User: The target is carboxymuconolactone decarboxylase from Actinomycetes, and the binder is a nanobody.
Target sequence: MTTLRSRLPDPARYIPEVGTIAGATQQAIHNGAVPDTTIHLVQLRAGQLGGSTYQTVRQTAELRKAGETEERITAVASWRNAPYFTDAERVALELTVAVLTPNPSG
Starting binder sequence, the first reference: QVQLVEYGGGSVQAGGYLRLSCVASGSTSSIAVVGWYRQAPGKERELVASITKNLPTGYADSVKGRFTISRDNAKNTVYLQMNSLKPEDTAVYYCAALDILNYFKEYWGQGTQVTVSS

A model of the two together, with the target as the first chain:
């Protein structure tokens, strides 16, 4: 539980706040505010889930070029258990898994 | 590549109800978020409700308890049930979808008018 206890919210508080985060993410995209880092994290995770060596290597290179740490890049494959991502980044990664997974619960 | 069309707008009396539909077509498999927005005359467009595949729905404070967003994946349709309508809800309502895997590309419908008279 190191410094990440805030990522395990009370279910009642978590549900409304998570929905607000998803809506705020969509509104930020409308305003042109999505960071390039978030885009590359999503594309890297998509490449991993799709088994695309090309996309995985390309997006890893883009993240390194942007100055991202090896800890963050390596941890994308296991992001749920990693302490290296902001709440907005975690929502984006969750949505990536959801759209690429046939499981309805996502 | 994604087209969105809104249905269900119209005129109702205050206290009435309407159900809006947002029908998506095209390459929808990577659409992660769908939202309903509204724009009243002379006001900025505002987010009303949002829905994702695996996260809870979100609502603007002004519509909580009165509006419900839902989806039917088999029909590629997102609904907005609007109950207890007020004149302040009068606006053009738009649905928008977010293609997270296509560099967060945004798609918008053309909108549907909702008019609530007192």
């Amino acid at each position: 539980m190191t410094t990440l206890r805030s990522r395990l919210p009370d279910p009642a508080r978590y549900i409304p706040e998570v929905g607000t985060i998803a809506g705020a993410t969509q509104q930020a995209i409308h305003n042109g505010a999505v960071p390039d880092t978030t885009i590359h994290l999503v594309q890297l995770r998509a490449g991993q889930l799709g088994g695309s060596t090309y996309q995985t290597v390309r997006q890893t290179a883009e993240l390194r070029k942007a100055g991202e740490t090896e800890e963050r890049i390596t941890a994308v494959a296991s992001w749920r258990n990693a302490p290296y991502f902001t709440d907005a980044e975690r929502v984006a990664l969750e949505l990536t898994v959801a759209v690429l997974t046939p499981n309805p619960s996502g | 590549q994604v087209q969105l069309v809104e249905y269900g707008g119209g005129s109702v009396q205050a206290g009435g109800y309407l159900r809006l539909s947002c029908v998506a077509s095209g390459s929808t498999s990577s659409i992660a978020v769908v939202g309903w927005y509204r724009q009243a005359p002379g006001k900025e467009r505002e987010l009303v409700a949002s829905i994702t595949k695996n996260l809870p729905t979100g609502y603007a404070d002004s519509v909580k308890g009165r509006f419900t967003i839902s989806r039917d994946n088999a029909k590629n349709t997102v609904y907005l049930q609007m109950n207890s309508l007020k004149p302040e809800d009068t606006a053009v309502y738009y649905c928008a979808a977010l293609d997270i895997l296509n560099y967060f590309k945004e798609y918008w419908g053309q909108g549907t008018q909702v008019t609530v008279s007192s």
Both the structures and the effects read from their binding interfaces are computed predictions, not measurements. Could you advise me whether L to Y at position 101, in CDR3, weakens or strengthens the binder's predicted grip?

Expert: It weakens it severely, by prediction, so the reference stays. There, L101 packs against the target's V99 and L100, while its backbone hydrogen-bonds to the target's Q43. The Y101 variant gives no pose reliable enough to read contacts from. Tyrosine is bulkier and more polar than leucine, which may suit this greasy spot poorly.

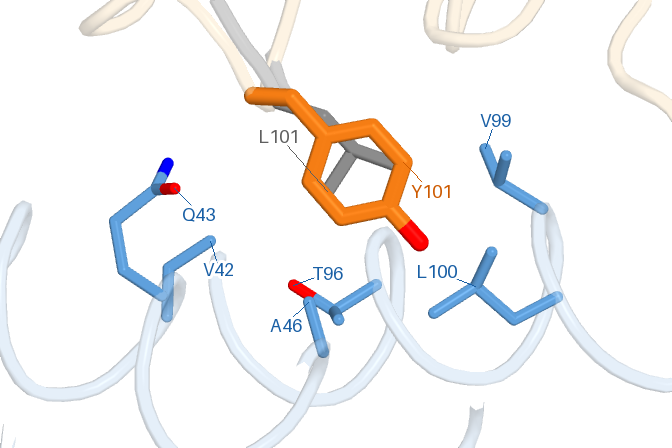
L to Y at position 101, with the old side chain in gray, the new one in orange and target residues, including Q43, V99 and L100, in blue. Throughout, dashed lines are the polar contacts of just the one model drawn; the description keeps to bonds found in a majority of the models.

User: Explain how L to K at position 55, in CDR2, changes predicted binding to the target.

Expert: It leaves predicted binding about as it is, and the reference is kept. L55 lies against the target's V18 and E94; K55 holds no lasting contact. The binder also shifts: its Y37 moves from the target's Q26 to I29, its L47 from G23 to Q26, and its K53 leaves A98, while V33 gains T25. These gains may offset the losses.

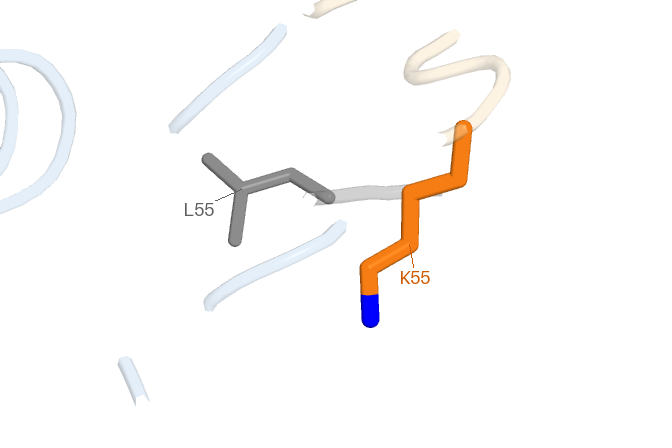
L to K at position 55, with the old binder laid onto the new pose; no target residue is close enough to be drawn.

User: Should I expect a boost from I to S at position 100 together with E to S at position 106, both in CDR3?

Expert: No, expect a large decline; the reference is unchanged. In it, I100 packs on the target's V42 and L95. E106 lies against I29 and H30 and hydrogen-bonds to H30, including its backbone. The double variant yields no dependable pose. Serine is small and polar, so it probably can't replace isoleucine's greasy surface or glutamate's charge and reach, but the two edits can't be judged apart.

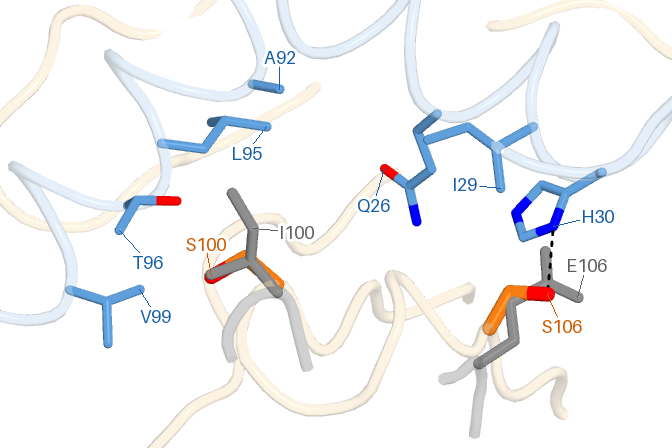
I to S at position 100 and E to S at position 106, near target residues including I29, H30 and L95.

User: Is the variant with V to I at position 33, in CDR1, a weaker or stronger partner for the target?

Expert: Stronger, the prediction says, so I33 joins the reference. Both side chains pack on the same two target residues, Q26 and L95. Isoleucine is slightly larger and just as greasy, so it may simply cover them more fully.

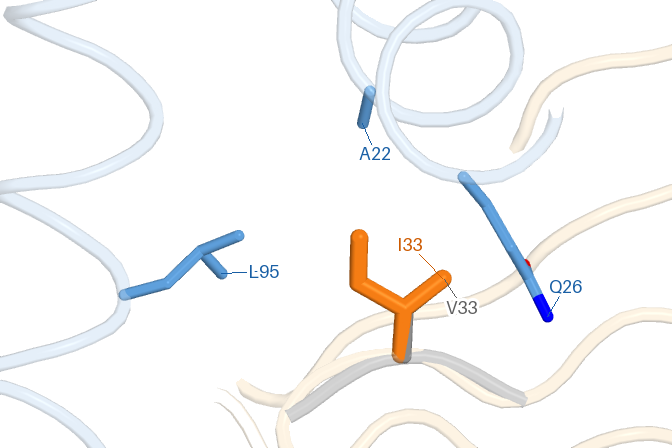
V to I at position 33, beside target residues A22, Q26 and L95.

User: With I33 in place, does S to V at position 50 plus L to R at position 55, both in CDR2, weaken or strengthen the predicted grip?

Expert: It weakens it, according to the prediction, and the reference holds. S50 only grazes the target's helix around G19 to Q26, and V50 only grazes T25. L55, now against the target's V18, V91 and L95, gives way to R55, which forms a salt bridge with E94. The pose shifts as well: I33 trades Q26 for T25, L47 loses G23 and P56 loses V18. The new charge pair may not repay the lost greasy contact, though the pair of edits hides each one's share.

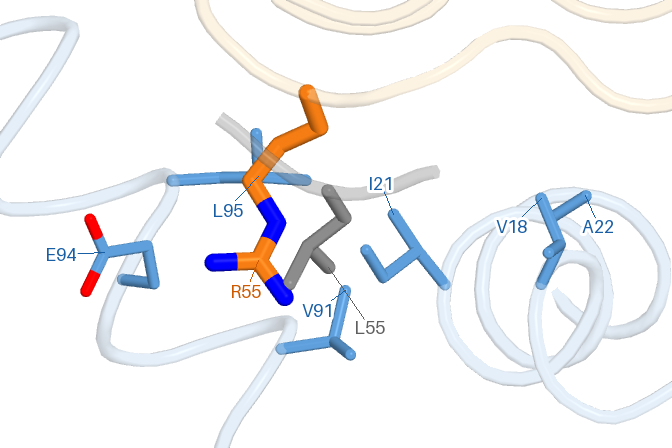
L to R at position 55, near target residues including V18, V91, E94 and L95.

User: Explain briefly what K to R at position 53, in CDR2, does to predicted binding.

Expert: It leaves it essentially unchanged, and K53 stays in the reference. K53 packs on the target's A98 and P104; R53 keeps A98 and swaps P104 for V99. Both side chains are long and positively charged, which probably explains why they're interchangeable here.

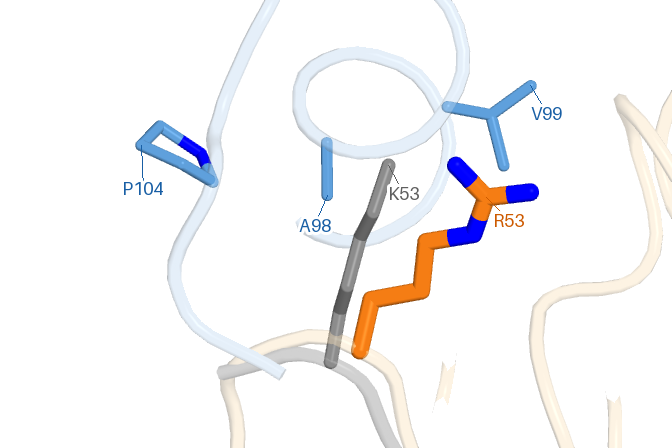
K to R at position 53, beside target residues A98, V99 and P104.

User: Should I expect L to R at position 55 with I to V at position 100 to boost binding?

Expert: No, a decline is predicted, so neither edit is carried forward. R55 finds no steady partner on the target this time. I100 touches the target's L95 and T96, and the shorter V100 keeps only L95. Elsewhere, I33 leaves Q26 and L95 for A22, and T52 loses L95, although Y37 gains a hydrogen bond to Q26. Lost greasy contact is a plausible cause, but it can't be assigned to one edit.

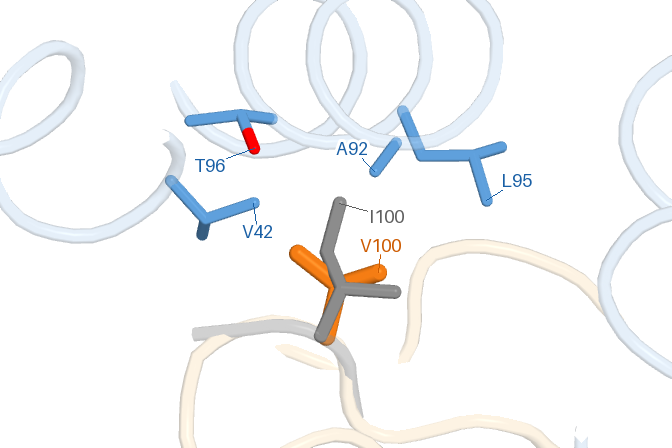
I to V at position 100, near target residues V42, A92, L95 and T96.

User: Is the variant with T to I at position 52, in CDR2, a weaker or stronger partner?

Expert: Stronger, by prediction, and I52 enters the reference. T52 packs on the target's L95; I52 keeps that contact and adds A22. Trading a hydroxyl for a larger greasy side chain plausibly suits these two neighbours. A32 and I33 now reach the target's V99, and Y37 hydrogen-bonds to Q26, while N54 gives up a hydrogen bond to E94.

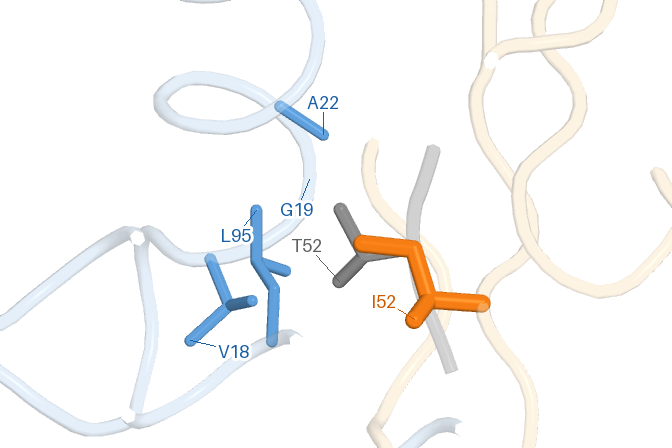
T to I at position 52, beside target residues V18, G19, A22 and L95.

User: On this updated reference, does Y to K at position 103, in CDR3, weaken or strengthen the grip?

Expert: Neither; the predicted grip is much the same, and Y103 stays. Both residues pack on the target's I39, perhaps because lysine's long carbon chain can stand in for the tyrosine ring. The pose moves a little: I100 gains V99 and L101 gains A46, but F104 loses I39 and L98 loses Q26.

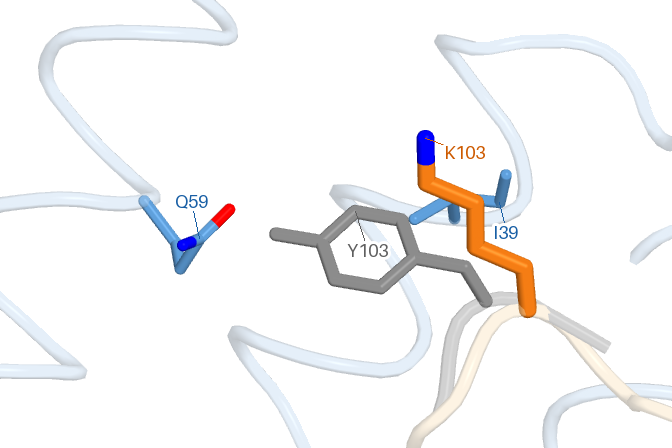
Y to K at position 103, near target residues I39 and Q59.

User: Explain how I to V at position 100, on its own, changes predicted binding.

Expert: It erodes it, so I100 remains. I100 packs on the target's L95 and T96, and V100 keeps only L95. Valine is one carbon shorter, so in this pose it may not reach far enough. L101 gains V99 and L55 gains E94, but K53 loses V99 and L98 loses Q26.

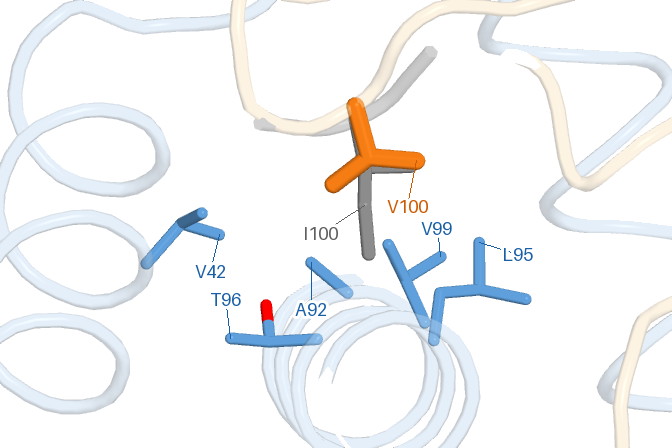
I to V at position 100, near target residues including L95, T96 and V99.

User: Should I expect a boost from A to V at position 32, in CDR1, combined with I to L at position 100?

Expert: No, expect a steep predicted decline; the reference stands. V32 still packs on the target's V99, as A32 does. L100 keeps L95 and trades T96 for V99. Y37 loses its hydrogen bond to Q26, and L98 loses its contact with that residue. These changes look too modest to explain so large a drop, and the edits weren't separated.

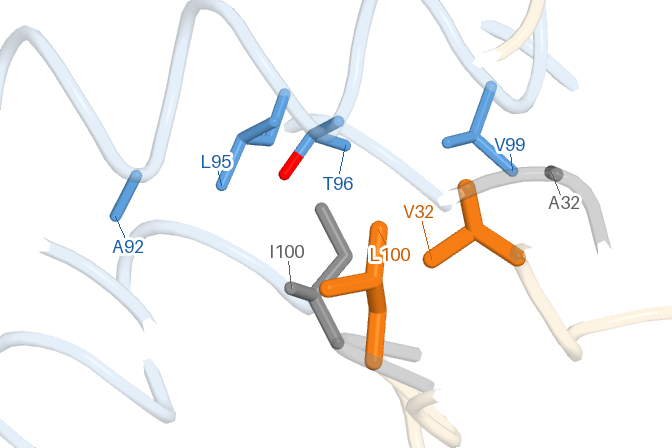
A to V at position 32 and I to L at position 100, near target residues A92, L95, T96 and V99.

User: Is the variant with L to N at position 98, in CDR3, a weaker or stronger partner?

Expert: Weaker, it is predicted, and L98 is kept. L98 packs on the target's Q26 and I29; N98 retains only I29. Asparagine's polar amide is probably a poor match for greasy I29. The pose also shifts, costing A32 and I33 their contact with V99.

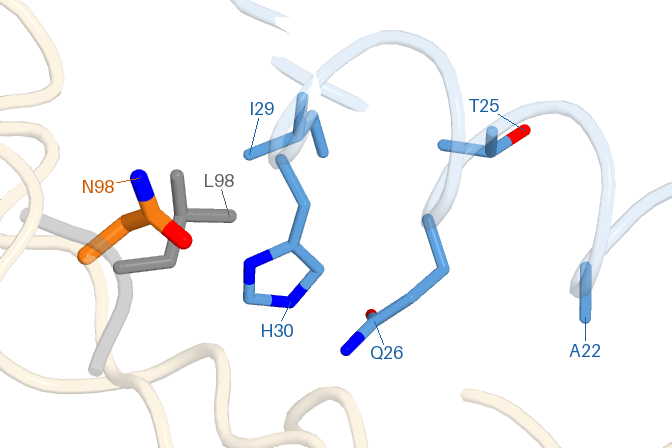
L to N at position 98, near target residues including Q26, I29 and H30.

User: Now take I to V at position 100 and Y to K at position 103 together. Does that weaken or strengthen the grip?

Expert: It strengthens it, by prediction, and both edits join the reference. Alone, the first was predicted to hurt and the second to change little, so the benefit seems to depend on the combination. In the shifted pose, V100 packs on the target's T96, V99 and L100, while K103 stays on I39. F104 gives up I39 but gains A92 and L95. Why the two edits need each other isn't clear from the contacts.

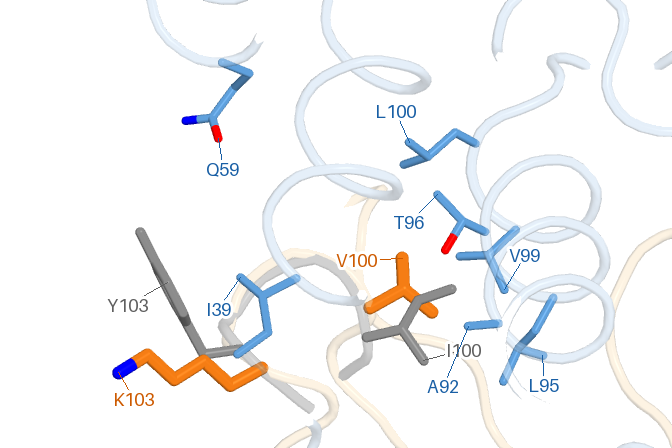
I to V at position 100 and Y to K at position 103, near target residues including I39, T96, V99 and L100.

User: Explain how L to H at position 98 with L to A at position 101 changes binding to this new reference.

Expert: It erodes predicted binding badly, so both leucines stay. H98 packs on the target's I29, which L98 now only brushes. L101 packs on L100 and has its backbone bond to Q43, whereas A101 merely skims Q43. Alanine may be too small to fill the space. K53 and N54 also lose hydrogen bonds to the backbones of V99 and T101, respectively. The pairing leaves the blame unassigned.

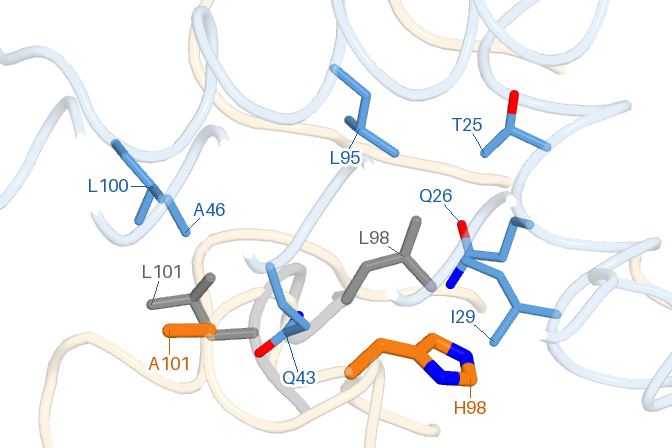
L to H at position 98 and L to A at position 101, near target residues including I29, Q43 and L100.

User: Should I expect K to R at position 103 to boost binding?

Expert: No, little or no change is predicted, and K103 is retained. R103 still packs on the target's I39 and adds a salt bridge with D36, while F104 regains I39. The extra charge pair brings no predicted gain, perhaps because both charges must give up water to meet.

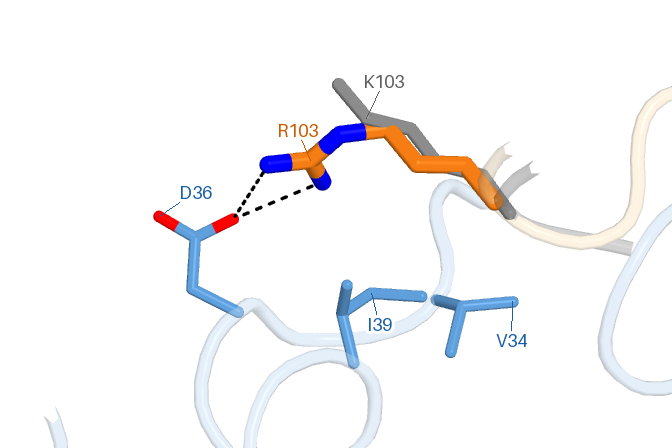
K to R at position 103, beside target residues V34, D36 and I39.

User: Is the variant with E to P at position 106 a weaker or stronger partner?

Expert: Much weaker, on the prediction, so E106 stays. Both residues pack on the target's I29, so the local contact doesn't account for the loss. Proline is rigid and uncharged, and it may disturb the loop: the pose shifts, A32 loses V99, and K53 and N54 lose hydrogen bonds to the backbones of V99 and A98.

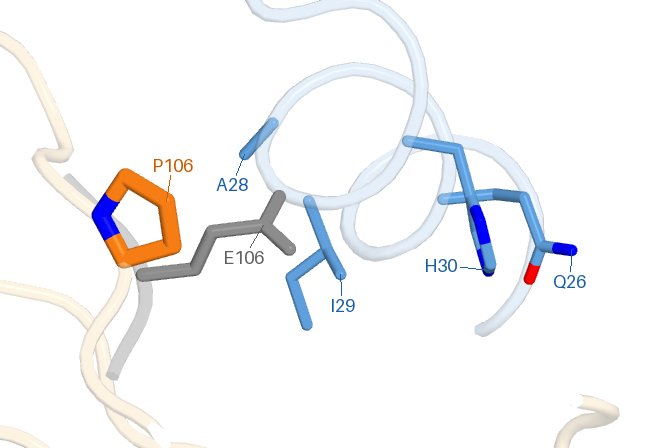
E to P at position 106, near target residues Q26, A28, I29 and H30.

User: Does I to F at position 52 plus F to W at position 104, in CDR3, weaken or strengthen the grip?

Expert: It weakens it greatly, by prediction, and the reference is unchanged. F52 still packs on the target's L95. W104 keeps V42, A92 and L95 but loses V34. K53 drops its hydrogen bonds to the backbones of V99 and T101, and A32 loses V99. Both new side chains are larger, so crowding is a reasonable guess, but either edit could be responsible.

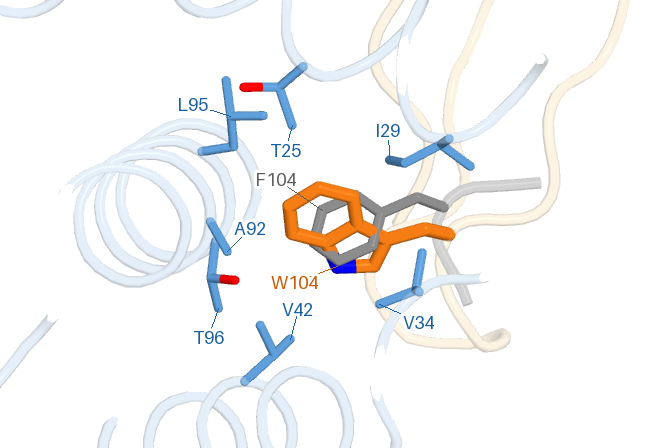
F to W at position 104, near target residues including V34, V42, A92 and L95.

User: Explain briefly how V to F at position 100 with L to A at position 101 changes binding.

Expert: A large loss of binding is predicted, and neither edit is kept. In the reference, V100 packs on the target's T96, V99 and L100, beside L101 on L100. The variant has no trustworthy pose, so its contacts can't be compared. One side chain grows while its neighbour shrinks, which may upset the fit, but their effects can't be split.

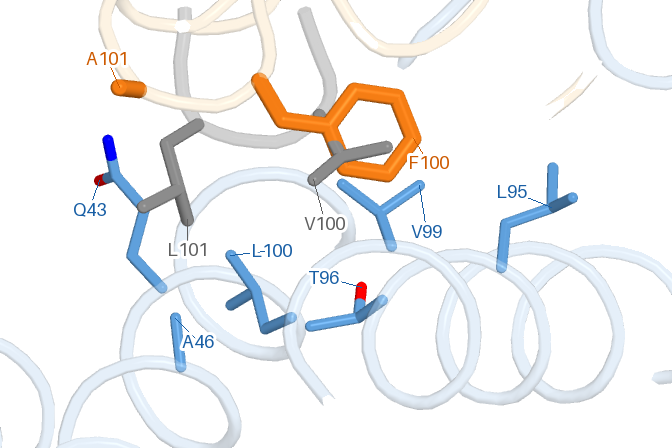
V to F at position 100 and L to A at position 101, near target residues including Q43, T96, V99 and L100.

User: Which design is the overall best, then?

Expert: The reference carrying I33, I52, V100 and K103, which is predicted to bind far better than the starting design.
Final binder sequence: QVQLVEYGGGSVQAGGYLRLSCVASGSTSSIAIVGWYRQAPGKERELVASIIKNLPTGYADSVKGRFTISRDNAKNTVYLQMNSLKPEDTAVYYCAALDVLNKFKEYWGQGTQVTVSS

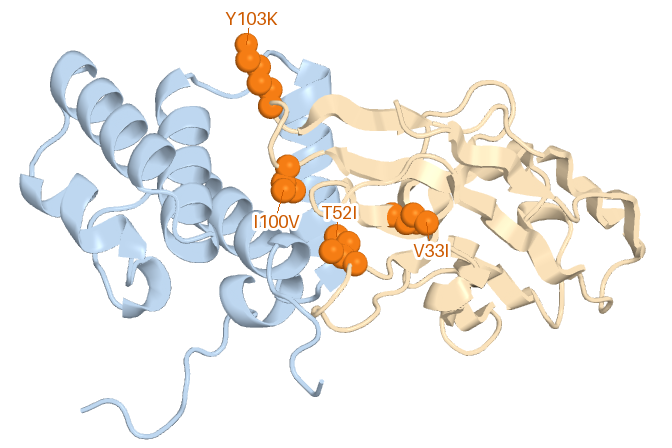
The whole final complex, with the target in pale blue, the binder in pale orange and the side chains that differ from the start as orange spheres.

User: What does this target want from a binder?

Expert: The predictions favor greasy side chains against its helices, shaped to fit. At position 52, isoleucine beats threonine beside the target's L95. At 33, isoleucine beats valine, though in the final pose it has no listed contact of its own. Position 98 favors leucine over asparagine.

CDR3 is the least forgiving. Keep leucine at 101: tyrosine alone is predicted to fail, and alanine appears only in failing pairs. Valine at 100 helps alongside K103 but hurts with Y103; serine, leucine and phenylalanine there all sit in losing pairs. F104 fills a pocket formed by the target's V34, V42, A92 and L95, and tryptophan, tried only with F52, is a doubtful replacement. Keep glutamate at 106 and avoid proline.

Polar and charged groups seem to belong at the edges. At 53, lysine and arginine are predicted to be equivalent, and K53 and N54 hydrogen-bond to the target's backbone around A98 to T101. Position 103 tolerates tyrosine, lysine or arginine over I39. Position 55 tolerates lysine, while arginine appears only in weaker pairs. An added salt bridge, to E94 or D36, never coincides with a predicted gain, so don't count on new charge to make up for a poorer greasy fit.